The target is a bacterial DsrE family protein, tRNA 2-thiouridine synthesizing protein D. Its site, approached here by a nanobody, is formed by helices and neighboring loops.

Target sequence: MERAVVIINEAPSSMRAWNGFRLSGALIGADTKAEVFLLNDGAFCALKGQTTPDEISGQNTGAKIKELLGLGARIRLCTQCAQTRGITEGMVVEGVEWVSMVDLAKSIRESNKVVSF

Starting nanobody: QVQLVESGGGLVQAGGSLRLSCAASGNIGSVRVVGWYRQTPGSQRELVATILITPISGAGNTNYVDSVKGRFTISGDNAKNTVYLQMSSLKPEDTAVYYCNLGSYDLIIDRLYDYWGQGTQVTVSS

This is the structural model for those sequences.
């Protein structure tokens, strides 16, 4: 099975972050294992407790992460990026892995494709 | 609307085998994760096995909880929209209600729809 790394740098408010998650779902549908790395402000995408009014059809990145985990994606959060933003383990969606830049480098070396948002 | 019908449960002696079926009907998505879960009274449902189904390869990646590895096999028949759990070397601790779960992912609206069956009883006697 092919593997792809999807790097998400942007906060939940960004359409670029949203499209990174959308691509990850499409990759799974294309028989490609998606490994999503949350870097920089992308760390905020992993926060649980996000709620969006139905009227604006919210782009709830926490809920999307739960969906992608259920489809077999790996959601990997840069520990240093999260810590510098005051994010602790209790604040993050269950199933998200806390990882380092070394883990990202290993995933890039072992993958077939890398895309960044 | 999606409906799931489990079948194949029953009473079996320890060491025996059963095959559970989960037939899906309705508008099911082309990307889906089908899982078997089990529950005993007073406990939460626990995952047993999952299978990822995509429009390209059909039935693909499988996962199992450690307690059933080597004894249970999950498989799919896309033509019938049916997923099977072949259970072998059954033990009394496998006694539970088994539920089928379908996580159907719509690639156009980027949304997961989650469906559950009614459950089927499996009883393994000593």
């Amino acid at each position: 099975m092919e593997r792809a790394v999807v790097i998400i740098n942007e906060a939940p408010s960004s359409m670029r972050a949203w499209n990174g998650f959308r691509l990850s779902g499409a990759l799974i549908g294309a028989d490609t294992k998606a490994e999503v790395f949350l870097l920089n402000d992308g760390a905020f995408c992993a926060l649980k407790g996000q709620t969006t009014p139905d009227e604006i059809s919210g782009q709830n990145t926490g809920a999307k992460i739960k969906e992608l985990l259920g489809l077999g994606a790996r959601i990997r959060l840069c520990t240093q990026c999260a810590q510098t933003r005051g994010i602790t383990e209790g604040m993050v969606v269950e199933g998200v892995e806390w990882v380092s830049m070394v883990d990202l480098a290993k995933s890039i070396r072992e993958s077939n494709k890398v895309v960044s948002f | 609307q999606v409906q799931l019908v489990e079948s194949g449960g029953g009473l079996v002696q320890a060491g025996g085998s059963l095959r559970l079926s989960c037939a899906a009907s309705g508008n099911i998505g082309s990307v889906r994760v089908v899982g078997w879960y089990r529950q005993t009274p007073g406990s939460q449902r626990e995952l047993v096995a999952t299978i990822l189904i995509t429009p390209i390869s059909g039935a693909g990646n499988t996962n199992y909880v450690d307690s059933v590895k080597g004894r249970f096999t999950i498989s799919g028949d896309n033509a019938k929209n049916t997923v099977y759990l072949q259970m072998s070397s059954l033990k009394p601790e496998d006694t539970a209600v088994y539920y089928c779960n379908l996580g159907s992912y719509d690639l156009i609206i980027d949304r997961l729809y989650d469906y559950w069956g009614q459950g089927t009883q499996v009883t393994v006697s000593s």

Every structure and outcome below is a prediction from modeled complexes, not a measurement. Numbering is sequential along each chain, not by antibody convention, and mutations are always in the binder.

## S57R and Y105F

S57 in CDR2 hydrogen-bonds to target D31, while Y105 in CDR3 rests on target G25 and L71 and hydrogen-bonds to K64. With S57R and Y105F, how would the binder fare against the starting design? Likely far worse. No reliable pose emerges. Arginine may be too long, or the tyrosine hydroxyl may be missed.

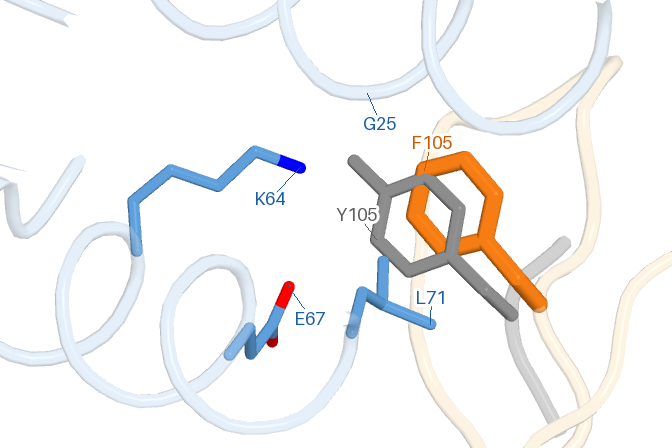
Y105F near target G25, K64, E67 and L71, with the old side chain gray, the new orange and target residues blue. Here and below, any dashes link polar atoms that lie close in one sampled model; some don't hold up in repeat predictions, and the text doesn't count them.

## R111E and L112F

In CDR3, R111 grazes target K64 and E67, and L112 lies against E67, bonding to it through the backbone. What do R111E and L112F do to binding? They are predicted to impair it. The placement becomes uncertain, perhaps because glutamate repels E67 or phenylalanine crowds it.

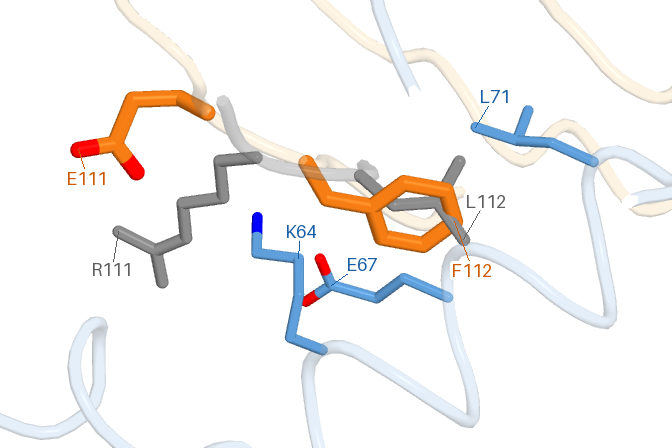
R111E and L112F beside target K64, E67 and L71.

## T54I and S57D

CDR2's T54 and S57 both hydrogen-bond to target D31. Could T54I and S57D cost the binder some grip? Yes, the predicted grip loosens greatly. The model finds no convincing arrangement. Isoleucine lacks a hydroxyl, and aspartate would set one negative charge against another.

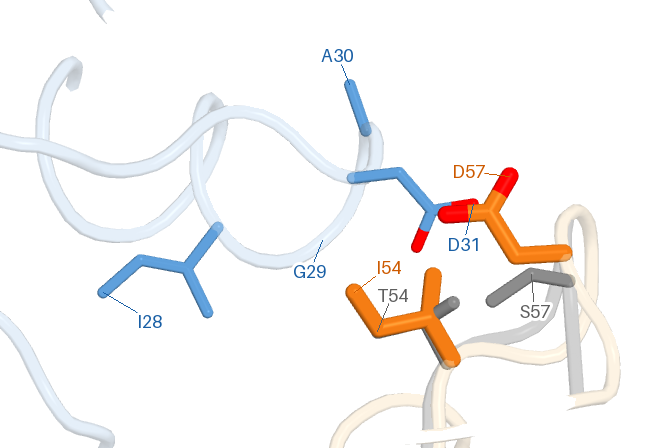
T54I and S57D, laid onto the earlier pose, near target I28, G29, A30 and D31.

## T54A and L112Q

T54 bonds to target D31, and L112 leans on target E67. How does a candidate with T54A and L112Q compare in affinity with the starting design? It is expected to fall far short. Its pose is unresolved, possibly because it gives up both a hydroxyl and a nonpolar contact.

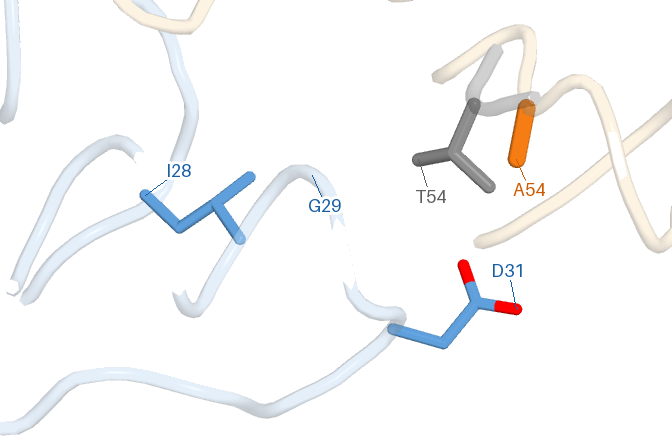
T54A, laid onto the earlier pose, near target I28, G29 and D31.

## V33T and D110Y

V33 in CDR1 touches target L71. D110 in CDR3 forms a salt bridge with target R22 and a backbone hydrogen bond to K64. Are V33T and D110Y likely to make the binder stickier? No, likely less sticky. No dependable complex appears. Tyrosine cannot form the salt bridge, and threonine may suit L71 less well.

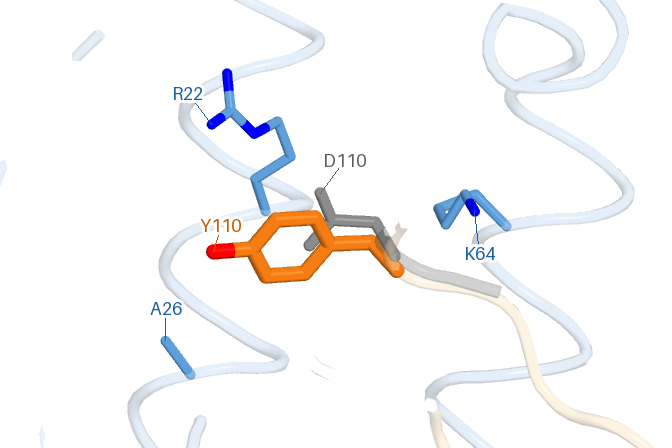
D110Y among target R22, A26 and K64.

## S57F and L112N

S57 bonds to target D31, and L112 contacts target E67. Do S57F and L112N give a tighter or a looser binder? Much looser, by prediction. The docking is uncertain. Phenylalanine offers the aspartate no side-chain hydrogen bond, and asparagine lacks leucine's nonpolar surface.

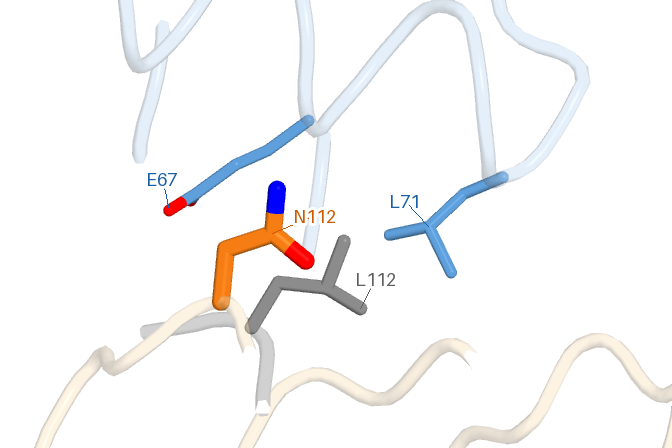
L112N, laid onto the earlier pose, beside target E67 and L71.

## D110E and R111K

D110 pairs with target R22, while R111 only brushes target K64 and E67. How would the binder fare with D110E and R111K? Likely better than the starting design. E110 keeps the salt bridge and the backbone bond to K64, K111 stays peripheral, and L112 gains contact with target L71. Preserving both charges while changing their reach may seat the loop better. Both mutations carry forward.

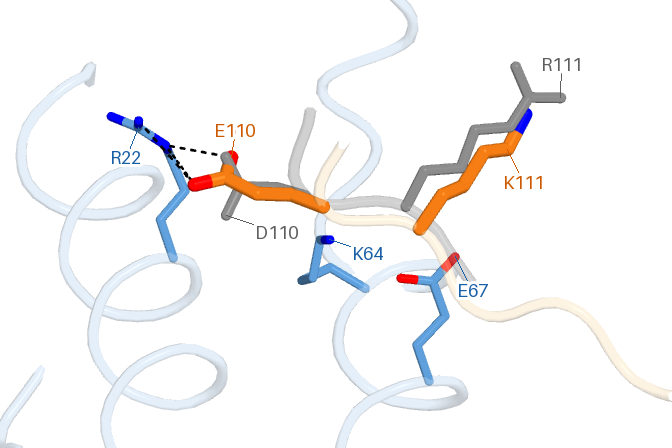
D110E and R111K near target R22, K64 and E67.

## L52M and S57P

L52 in CDR2 sits against target I28, and S57 bonds to target D31. What do L52M and S57P do to the best design so far? They sharply impair predicted binding. M52 still meets I28, but P57 makes no lasting contact, and framework residue N61 leaves target M1. Proline has no hydrogen-bond donor and may also bend the loop.

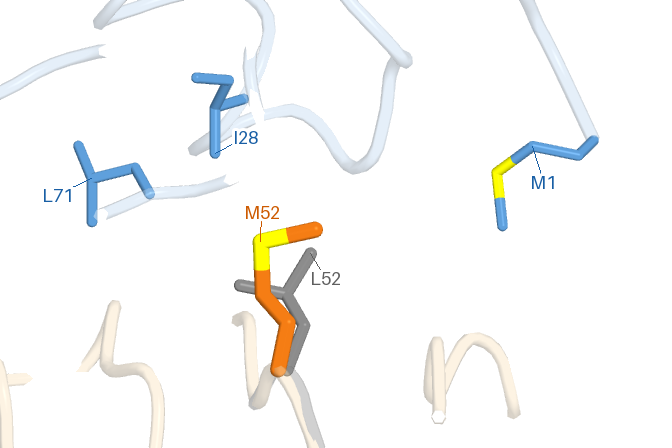
L52M near target M1, I28 and L71.

## S57Q and Y105I

S57 bonds to target D31, while Y105 covers target G25 and L71 and bonds to K64. Could S57Q and Y105I weaken the hold? Yes, the modeled hold is far weaker. No trustworthy pose results. Glutamine may overreach, and branched isoleucine may be a poor substitute for a flat ring.

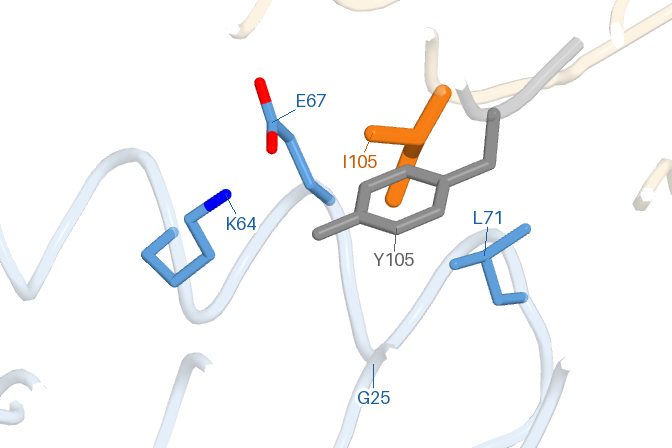
Y105I, laid onto the earlier pose, near target G25, K64, E67 and L71.

## S57N and G103L

S57 bonds to target D31, whereas G103 in CDR3 has no regular partner. How does a candidate with S57N and G103L compare with the best design so far? It is predicted to outperform it. N57 both bonds to and nestles against D31, and L103 reaches target G70, although T54 loses its bond to D31. A compact donor and added nonpolar surface could both help. Both mutations are kept.

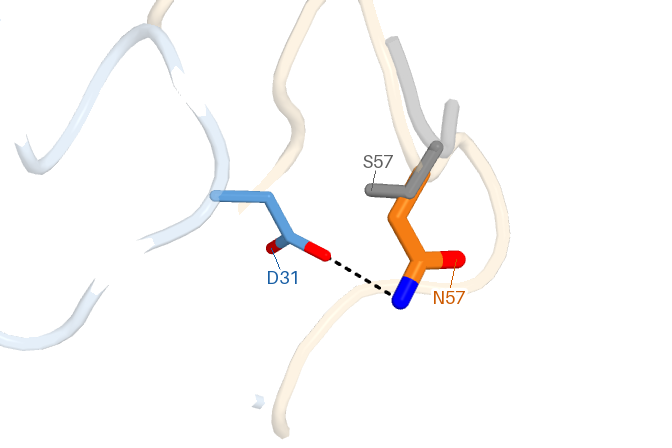
S57N beside target D31.

## D106S and K111R

D106 in CDR3 makes no sustained contact, and K111 just skims target E67. Are D106S and K111R likely to make the binder stickier? No, likely about unchanged. P55 gains contact with target G29 and L112 a backbone bond to E67, but the mutated residues stay on the margins, which may explain the tie. Neither mutation is kept.

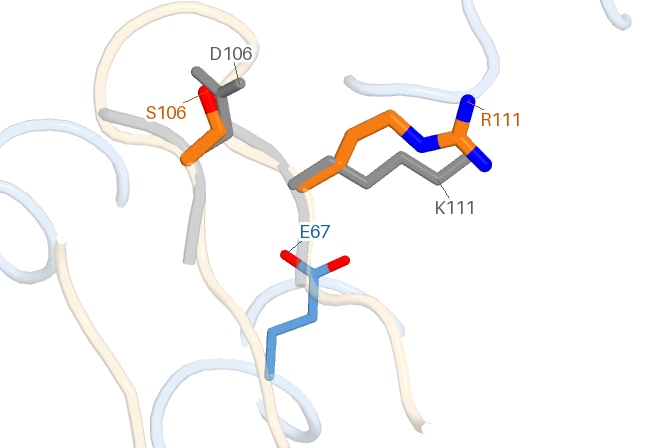
D106S and K111R with target E67.

## N57Y and Y105K

N57 engages target D31, and Y105 lies over target G25 and L71. Do N57Y and Y105K make a tighter or a looser binder? Far looser, the prediction says. The complex is poorly defined. Tyrosine may be too bulky at 57, while lysine brings charge to a nonpolar patch near target K64.

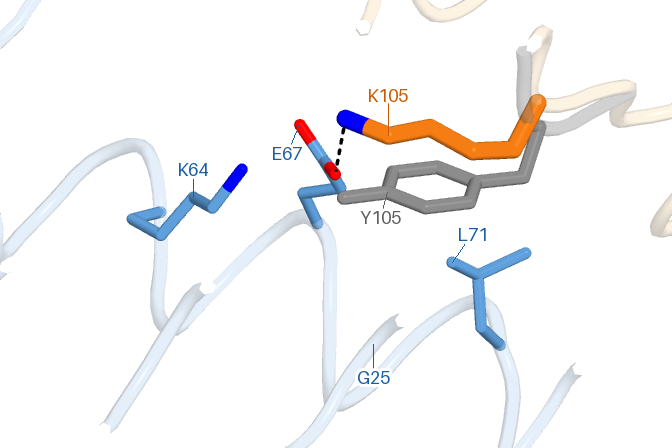
Y105K near target G25, K64, E67 and L71.

## V33K and D106S

V33 contacts target L71, and D106 has no stable partner. With V33K and D106S, how would the binder fare? Likely better than the best design so far. K33 keeps the L71 contact and hydrogen-bonds to the backbone of target G70. T54 and P55 settle on target G29, and N61 bonds to D31. Since S106 remains unengaged, lysine's long stem and donor tip are the likelier cause, though untested alone. Both mutations carry forward.

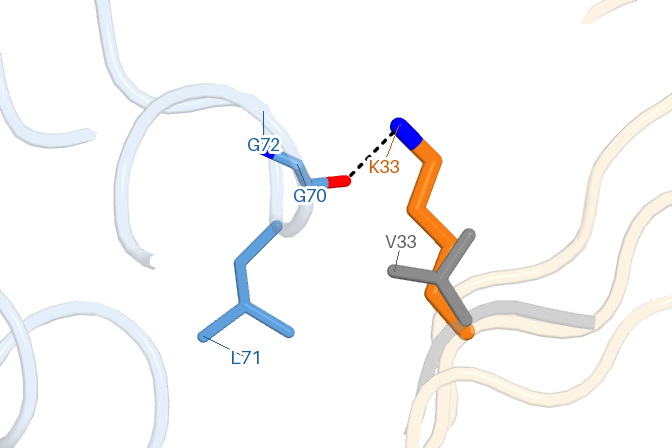
V33K near target G70, L71 and G72.

## P55A and Y105Q

P55 in CDR2 rests on target G29, and Y105 on target G25 and L71. What do P55A and Y105Q do to binding? They are expected to impair it severely. No clear binding mode emerges. Alanine may relax the loop, and glutamine lacks the ring's broad face.

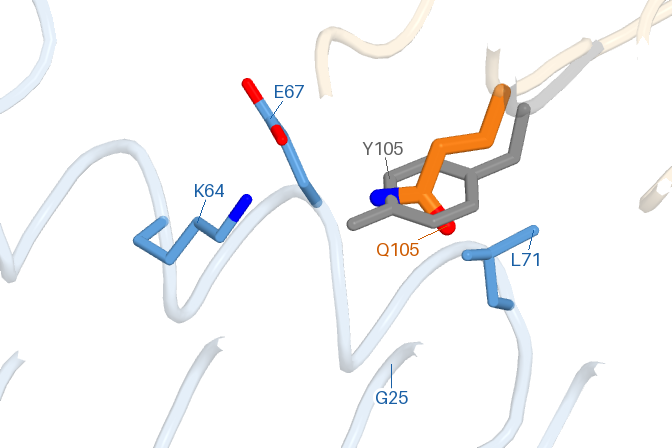
Y105Q near target G25, K64, E67 and L71.

## K33R and P55I

K33 touches target L71 and bonds to the G70 backbone, while P55 meets target G29. Could K33R and P55I cost some grip? Yes, a great deal of the predicted grip. R33 keeps the bond but loses L71. I55 contacts G29 and adds a backbone bond to it, binder V31 also meets G29, and T54 shifts from G29 to target D31. These contacts do not readily explain so large a drop.

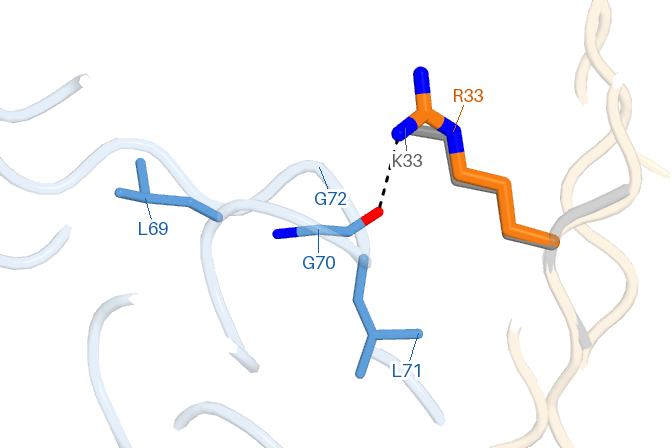
K33R near target L69, G70, L71 and G72.

## T54I and L112Y

T54 lies against target G29, while L112 contacts target E67 and L71 and keeps its backbone bond to E67. How does a candidate with T54I and L112Y compare with the best design so far? Its computed affinity falls far short. Its position is uncertain, perhaps because the larger side chains crowd close-fitting surfaces.

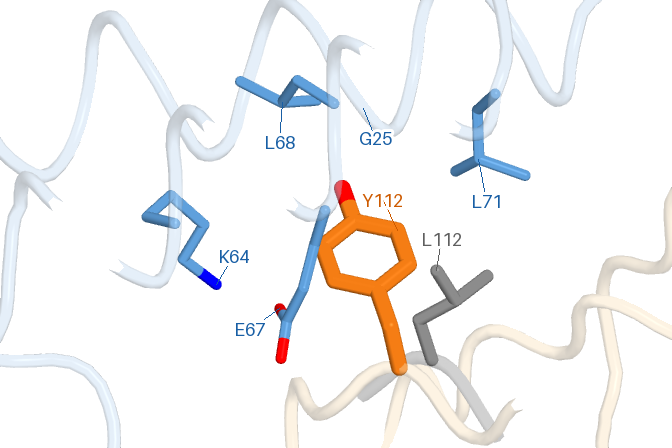
L112Y near target G25, K64, E67, L68 and L71.

## What the target wants

The best design overall carries V33K, S57N, G103L, D106S, D110E and R111K. It has a confidently modeled interface and is predicted to bind far better than the start.

Final sequence: QVQLVESGGGLVQAGGSLRLSCAASGNIGSVRKVGWYRQTPGSQRELVATILITPINGAGNTNYVDSVKGRFTISGDNAKNTVYLQMSSLKPEDTAVYYCNLLSYSLIIEKLYDYWGQGTQVTVSS

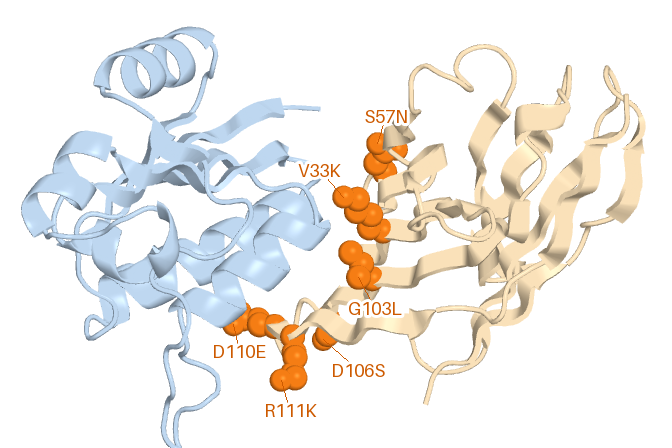
The final complex, with the target pale blue, the binder pale orange and side chains that differ from the start as orange spheres.

Because mutations came in pairs, preferences at single positions remain inferences. The predictions favor a compact, neutral hydrogen-bond donor at binder position 57, facing target D31 alongside N61, and an acid at 110, facing target R22. At 33 they favor lysine, which reaches both target L71 and the G70 backbone.

Close packing supplies the rest. Binder Y105 covers target G25 and L71, L112 meets E67 and L71, and L103 meets G70. Binder L52 lies on target I28, T54, P55 and L107 on G29, and I56 on A30 and D31. Binder positions 106 and 111 appear more forgiving, at least for aspartate or serine and lysine or arginine, respectively.

The predictions argue against long, aromatic, charged or proline residues at 57, against giving up the acid at 110, and against replacing T54, P55, Y105 or L112, since every candidate that did so fared worse.